Edits to a nanobody directed at a TonB C-terminal domain

The target was a TonB C-terminal domain-containing protein from Burkholderiales.

Target sequence: MAPEPARNWDEYKLRAARKIARDAAGAGETFAGALPEPLQSIPVLQVQLNRDGSVRHIAVLRTPKFVPGTVEMAKKAIRRAAPFEAVGALPPPWQFNETFLYNEDLKFQLRSLAEVN

Starting nanobody (VHH), numbered sequentially like the target: QVQLVESGGGSVQAGGSLRLSCAASGSTSNLKMGAWFRQAPGKGREGVAVIVRNETGYDAVKGRFTISQDNAKNTLYLQMNSLKPEDTAMYYCAASPYVADPDLTNLALIMDYWGQGTQVTVSS

Co-folded model of the target and the binder:
């Protein structure tokens, strides 16, 4: 439970990403460590929210050419983690984007959390 | 932080050549993929070429453009030959700390770092 409401979309997105990753790790859907070369599939999704933090819609911004089924896998991971925190006073539109970095075992890291530096 | 700065743009007659450069600075050791994009007036941005660090590059312009890299100088190049008026566009370099198989589908969405762009104008 966060002690304070998110102050901006960057903070909200990071907290949401942590929730998605935590719940997905419990389901065995994530991997740890360095990103492989190459990644297998990279869908990009936009999570559109209601005021209470429930998911209104998940728009697909990028359907990858390789293993496009990861789009539906990523949607399921987002819905498993829903609902997110209420959006509070954050400015509309109430949404955030997330990039899923899938390896060859079709497990993922989220770009928001990946150690890429 | 990574910063990308393009240079080498300008005006050239059809049939001519230009070489674009993209100098990277900052925390560049983790960059794994580089790419060039272009955007002509009234058109969407499109991928032109992509290269994975230390590998041969891939281009979408039918063998007229060649992407290359000089890792000692942290510089990405685009050699553009046999230029045509339809190549007139703003050209951008981009880079990413992760790599996928060559997949130009909306590649821009997975690029972390972008240059400011350099204009290429090809006259008939």
């Amino acid at each position: 439970m966060a002690p304070e409401p998110a102050r901006n979309w960057d903070e909200y997105k990071l907290r949401a990403a942590r929730k998605i990753a935590r719940d997905a790790a419990g389901a065995g859907e994530t991997f740890a460590g360095a990103l492989p070369e190459p990644l297998q599939s990279i869908p990009v999704l936009q999570v559109q929210l209601n005021r209470d933090g429930s998911v209104r819609h998940i728009a697909v911004l990028r359907t990858p050419k390789f293993v496009p089924g990861t789009v539906e896998m990523a949607k399921k991971a987002i819905r498993r983690a829903a609902p997110f925190e209420a959006v509070g006073a954050l400015p509309p539109p109430w949404q955030f984007n997330e990039t899923f970095l899938y390896n060859e075992d079709l497990k993922f890291q989220l770009r928001s959390l990946a150690e890429v530096n | 932080q990574v910063q990308l700065v393009e240079s080498g743009g300008g005006s050239v007659q059809a049939g001519g050549s230009l070489r674009l450069s993209c100098a990277a600075s900052g925390s560049t050791s983790n960059l794994k993929m580089g790419a060039w994009f272009r955007q002509a007036p009234g058109k969407g941005r499109e991928g032109v070429a992509v290269i994975v660090r230390n590998e041969t590059g891939y281009d979408a312009v039918k063998g007229r453009f060649t992407i290359s890299q000089d890792n000692a100088k942290n510089t990405l190049y685009l050699q553009m030959n046999s230029l045509k008026p339809e190549d007139t566009a703003m050209y951008y370099c981009a880079a990413s700390p992760y790599v996928a198989d060559p997949d130009l589908t909306n590649l821009a969405l997975i690029m972390d770092y972008w240059g400011q762009g350099t204009q290429v104008t090809v006259s008939s």

All structures and binding effects described here were computed, and none was measured.

1. The binder edits K32→V in CDR1 and A100→M, D101→Y and D103→N in CDR3 were predicted to be highly damaging relative to the starting design, which remained the reference. K32 had formed a salt bridge with target E37, while A100, D101 and D103 had lain against target I42, F66 and K65, respectively. The candidate could not be placed reliably, so the lost charges and added bulk were only possible causes.

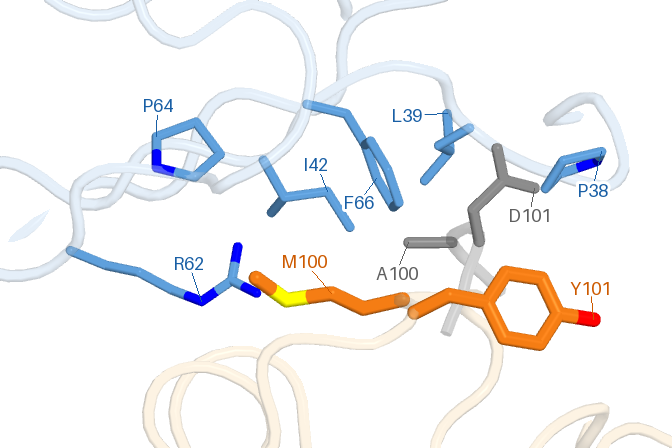
D101→Y and A100→M on the earlier pose near target I42 and F66, with old side chains gray, new ones orange and target residues blue. These views use one predicted model apiece and draw its polar contacts as dashes; the discussion ignores those that don't recur across predictions.

2. With D103→L and L109→F, both in CDR3, computed binding went down sharply. The first edit removed an acid beside target K65, and the second put a rigid ring where leucine had met target strand residue L61. No dependable complex emerged to show which mattered.

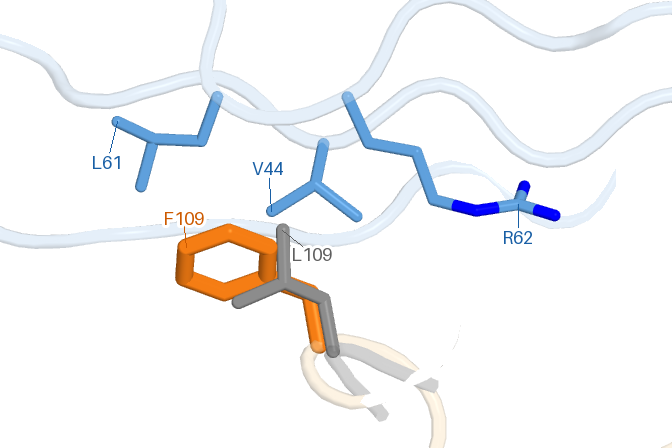
L109→F with target V44, L61 and R62.

3. N30→H, K32→Y, D101→F and N106→E were together expected to hurt badly. In the reference, CDR1 residue N30 hydrogen-bonded to the backbone of target V116, and CDR3 residue N106 only grazed target L61 and R62. The binding geometry was uncertain, but this candidate shared with the first the loss of the charges at binder positions 32 and 101.

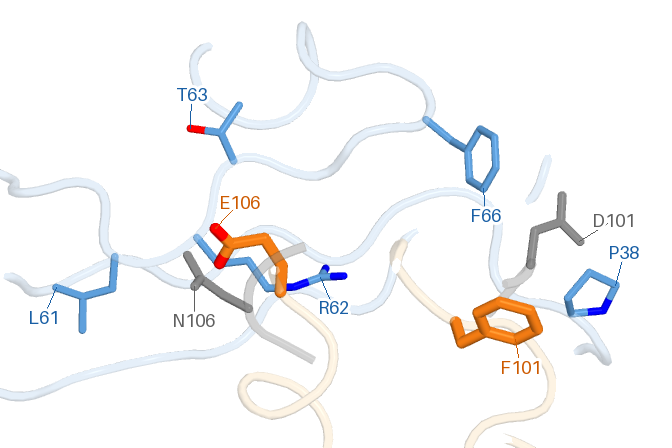
D101→F and N106→E on the earlier pose, with target L61, R62 and F66.

4. The pair N30→D and D103→F was also predicted to be very damaging. Aspartate lacks the amide donor that N30 could offer the target backbone, and phenylalanine cannot complement the charge of target K65. Without a credible pose, either explanation remained conjecture.

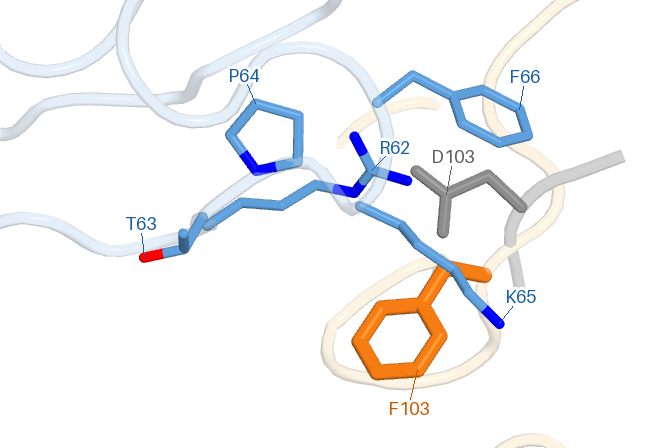
D103→F with target P64, K65 and F66.

5. Y98→F, V99→Y and A100→G, consecutive in CDR3, were predicted to be advantageous, and this candidate became the reference. F98 kept the hydrophobic contacts with target L39, I42 and L101, and exchanged target L35 for R111. Y99 preserved the backbone-to-backbone hydrogen bond with target L39 and extended from P38 to E37. G100 made only glancing contact, but the backbone of binder D101 gained a hydrogen bond to target R62. Glycine may have let the loop settle closer, although no edit was tested alone.

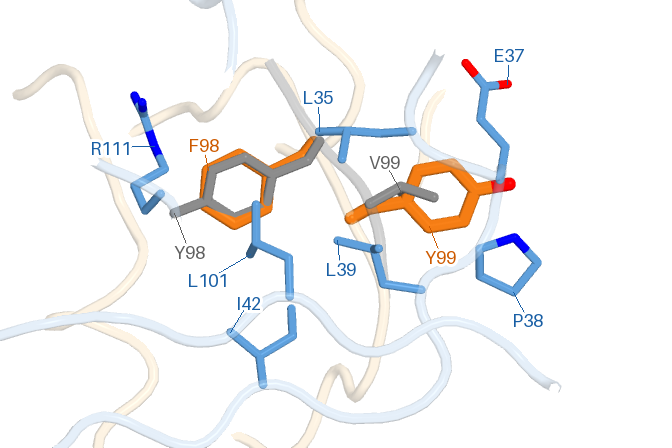
Y98→F and V99→Y with target E37, P38, L39, I42, L101 and R111.

6. Computed binding went down with F98→V and G100→L. V98 touched target L35 and R111 but no longer reached L39, I42 or L101, while L100 rested against target I42. Binder D103 gained a salt bridge with target R62, yet the backbone hydrogen bonds from Y99 to target L39 and from D101 to target R62 disappeared. Shrinking one side chain and enlarging the other probably shifted the loop.

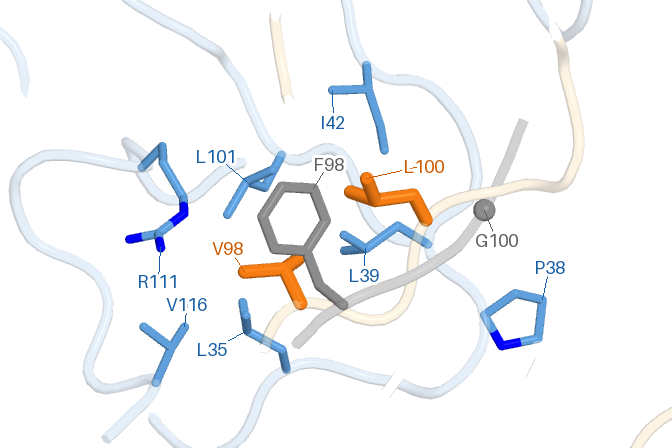
F98→V and G100→L with target L35, L39, I42, L101 and R111.

7. A large loss of binding was predicted for F98→A, Y99→L and L109→H. These edits removed the ring from the hydrophobic patch around target I42, replaced the ring beside target P38 and brought a polar group to target L61. Reduced nonpolar contact was a plausible cause, but the model gave no trustworthy arrangement.

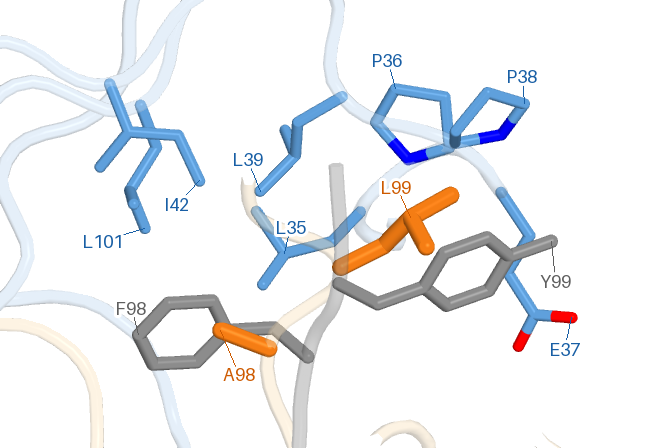
Y99→L and F98→A on the earlier pose, with target P38, L39, I42 and L101.

8. The CDR3 edits F98→M, P102→F, D112→E and Y113→W were expected to hurt considerably. M98 retained the partners of phenylalanine, E112 kept the salt bridge with target R111, and the backbone of binder L109 gained a hydrogen bond to that arginine. Position 113 stayed out of steady contact, and F102 lost the contact that proline had made with target F66. These modest changes did not explain so large a drop, though losing proline may have loosened the loop.

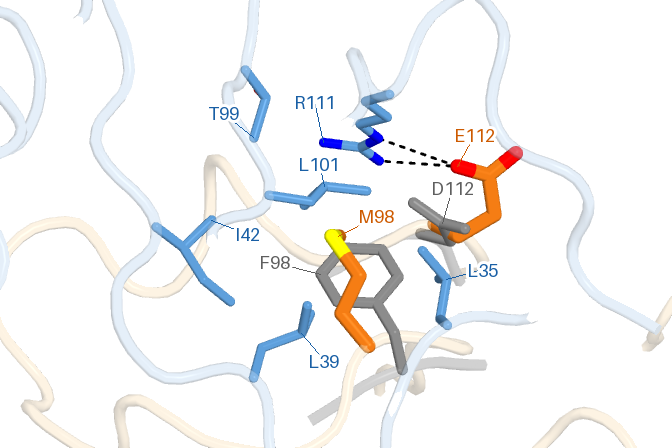
F98→M and D112→E with target L39, I42, L101 and R111.

9. When Y99→E was combined with L109→E, computed binding fell steeply. Tyrosine had lain along target E37 and P38, and leucine against target L61. Acids would be expected to suit neither an acidic neighbor nor a hydrophobic one, but no reliable structure was available to confirm this.

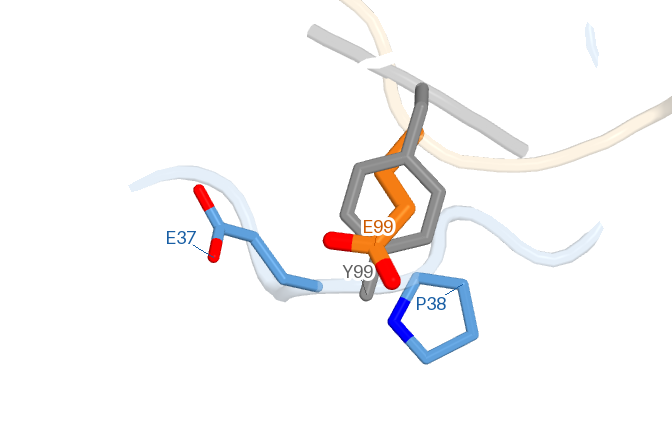
Y99→E with target E37 and P38.

10. G100→K, D103→Q and I110→D proved strongly damaging in the prediction. A long, charged side chain replaced glycine near target P38, L39 and I42, and the acid beside target K65 was neutralized. Aspartate also displaced the CDR3 isoleucine that had contacted target I42 and R62. The pose was unresolved, although burying charges near target I42 would probably be costly.

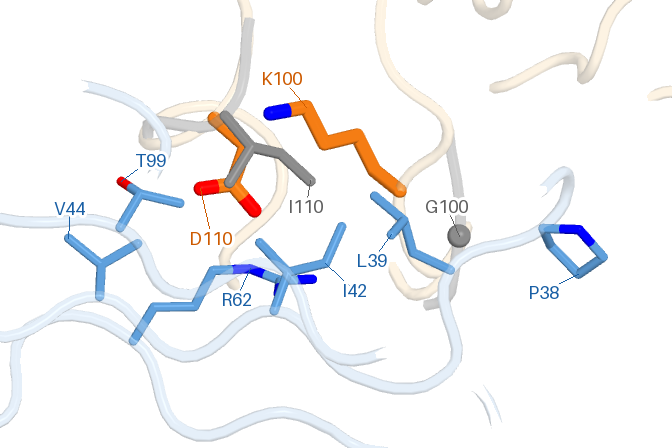
I110→D and G100→K on the earlier pose, with target L39, I42 and R62.

11. For D101→Q with I110→E, computed binding again went far down. In the reference, D101 formed a salt bridge and a backbone hydrogen bond with target R62, hydrogen-bonded to the backbone of target K65, and touched target P64 and F66. Glutamine could not supply that charge, and E110 put an acid in a partly hydrophobic site. The candidate had no well-defined pose to separate these effects.

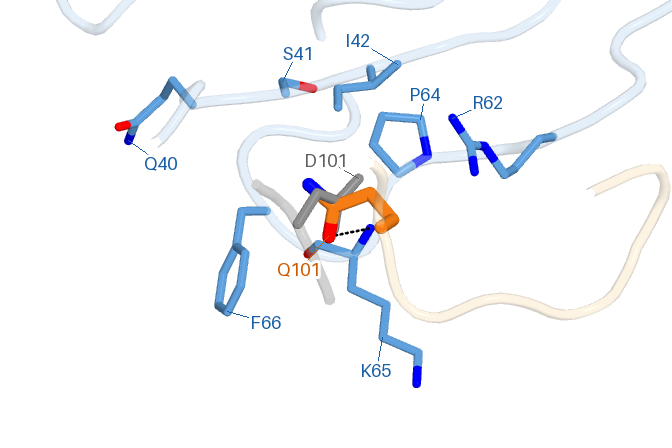
D101→Q with target R62, P64, K65 and F66.

12. Y99→E together with Y113→R was predicted to hurt substantially. E99 kept its contact with target P38 and its backbone bond to L39, but brought a negative charge close to target E37. R113 made no lasting contact. Binder L109 gained contact with target V44 and a backbone bond to R111, whereas F98 moved from target I42 toward L35 and D112 lost its salt bridge. Repulsion from target E37 may have contributed, though an indirect effect of R113 was not excluded.

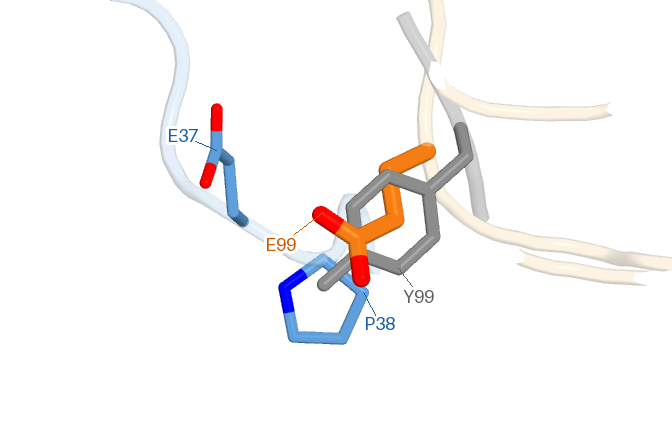
Y99→E beside target E37 and P38.

13. The set K32→D, Y99→D, D101→H and N106→Y was expected to be severely damaging. It placed acids at both binder positions that had touched target E37 and removed the acid paired with target R62. It also replaced N106, which in this reference hydrogen-bonded to the backbone of target L61. The electrostatics appeared unfavorable, but the complex could not be modelled with confidence.

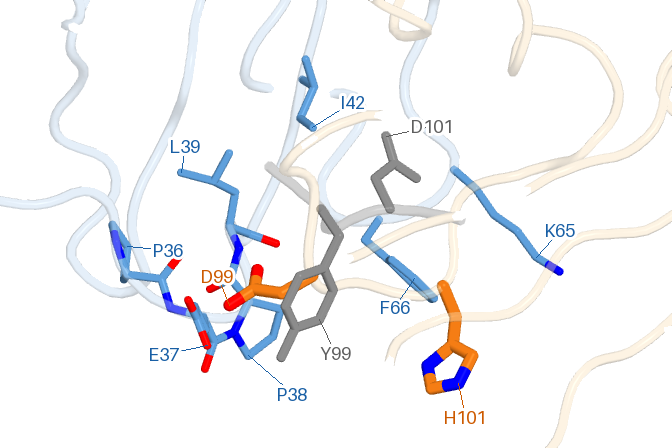
D101→H and Y99→D on the earlier pose, with target E37, P38, K65 and F66.

14. The CDR2 edits V52→S and N54→S were predicted to be highly advantageous and were carried into a new reference. Neither original residue had touched the target steadily. S52 still did not, but S54 hydrogen-bonded to target E37. Binder N30 bonded to the backbone of target V116, N106 traded its bond to target L61 for bonds to R62 and the T63 backbone, and Y99 lost contact with target E37. The smaller residues may have let neighboring loops seat better, since the direct contact alone seemed small for such a gain.

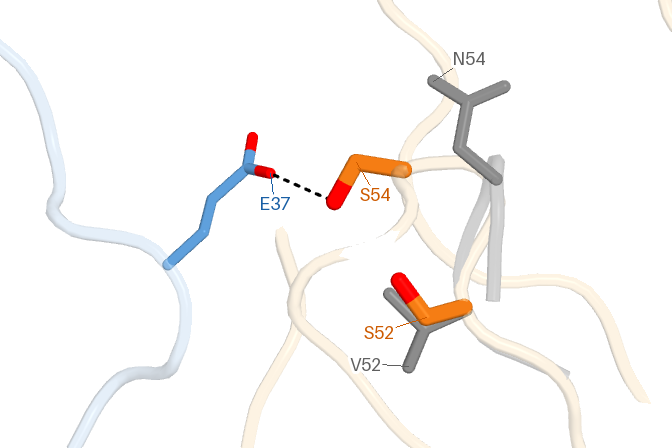
N54→S and V52→S near target E37, with the old binder laid onto the new pose.

15. Computed binding went up with N30→R, T105→D, I110→L and D112→N, and the candidate became the reference. R30 gave up the contacts with target V116 and N117, and CDR3 position 105 remained without a steady partner. L110 kept its contacts with target I42 and R62, while N112 replaced the salt bridge to target R111 with a hydrogen bond. The backbones of binder L109, L110 and M111 now also bonded to this helical arginine, and L109 reached target V44. The closer engagement of target R111 may have outweighed the losses, which included a bond from N106 and a contact from L109 to target R62.

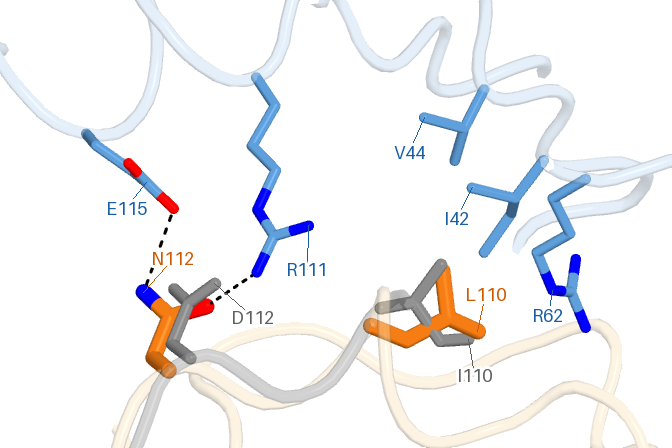
I110→L and D112→N with target I42, R62 and R111.

16. S54→R, Y99→D and N106→Q were predicted to be very damaging. S54, by then only brushing target E37, gave way to an arginine lying against target P38 and F66. D99 still touched target P38 but lost the backbone bond to L39, and Q106 stayed beside target R62 without its backbone bond. Binder F98 slid from target I42 toward L35, and L110 lost its bond to target R111. The added arginine contacts apparently could not offset a less well anchored CDR3.

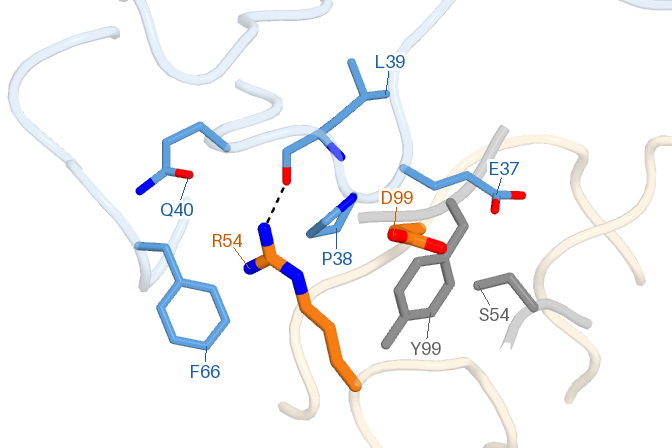
Y99→D and S54→R with target E37, P38, L39 and F66.

17. With Y99→V, N106→E and L109→D, computed binding dropped markedly, and no convincing pose was found. Valine had supported the bond to target L39 in the starting design, so suspicion fell more on the acids. D109 in particular replaced a leucine seated against target V44 and L61, and E106 altered a partner of target R62.

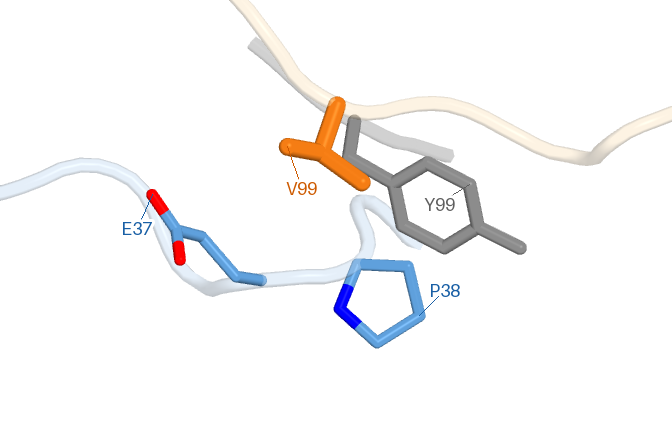
Y99→V near target E37 and P38.

18. Y58→L, Y99→R, G100→N and L110→F were expected to hurt greatly. CDR2 residue Y58 had made no steady contact, but the other edits altered the residue against target P38, the adjoining glycine and the leucine against target I42 and R62. Crowding was possible, although the placement was too uncertain to establish it.

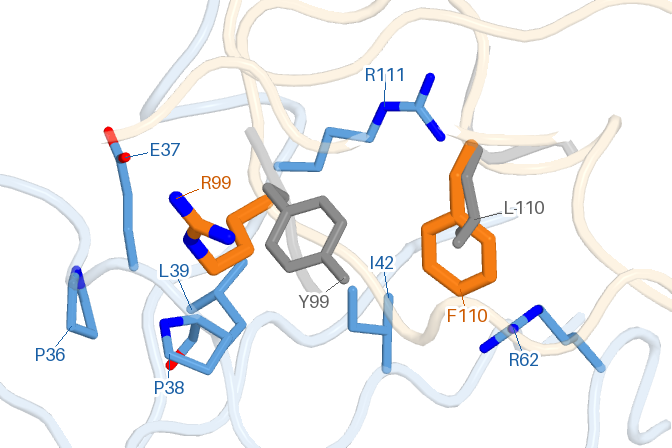
L110→F and Y99→R on the earlier pose, with target P38, I42 and R62.

Candidate 15 was the best design overall, with a confidently modelled interface and much better predicted binding than the start. It combined the edits of candidates 5, 14 and 15.

Final sequence: QVQLVESGGGSVQAGGSLRLSCAASGSTSRLKMGAWFRQAPGKGREGVAVISRSETGYDAVKGRFTISQDNAKNTLYLQMNSLKPEDTAMYYCAASPFYGDPDLDNLALLMNYWGQGTQVTVSS

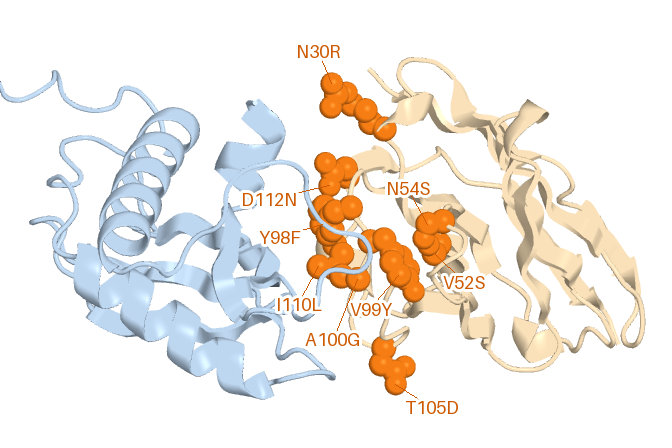
The final complex, with the target pale blue, the binder pale orange and side chains that differ from the start shown as orange spheres.

The predictions favored an interface carried mainly by CDR3, although edits always came in groups and individual preferences were therefore inferred. On the hydrophobic side, they favored phenylalanine at binder position 98 against target L39, I42 and L101, tyrosine at 99 against target P38, and glycine at 100. Aliphatic residues suited positions 109 and 110, with leucines covering target V44, L61 and I42.

Among polar contacts, the predictions favored binder K32 opposite target E37, D101 paired with target R62, D103 beside target K65, and N106 against target R62. Backbone hydrogen bonds recurred in the better designs, from binder position 99 to target L39, from 101 to target R62 and, in the best, from 109–111 to target R111. Neutral asparagine sufficed at 112, and small serines were favored as a pair at 52 and 54.

The predictions disfavored candidates with acids at binder positions 99, 109 or 110, a small side chain at 98 or a large one at 100, and those that replaced K32, D101 or D103. New contacts gained while the CDR3 backbone bonds were lost did not improve computed binding.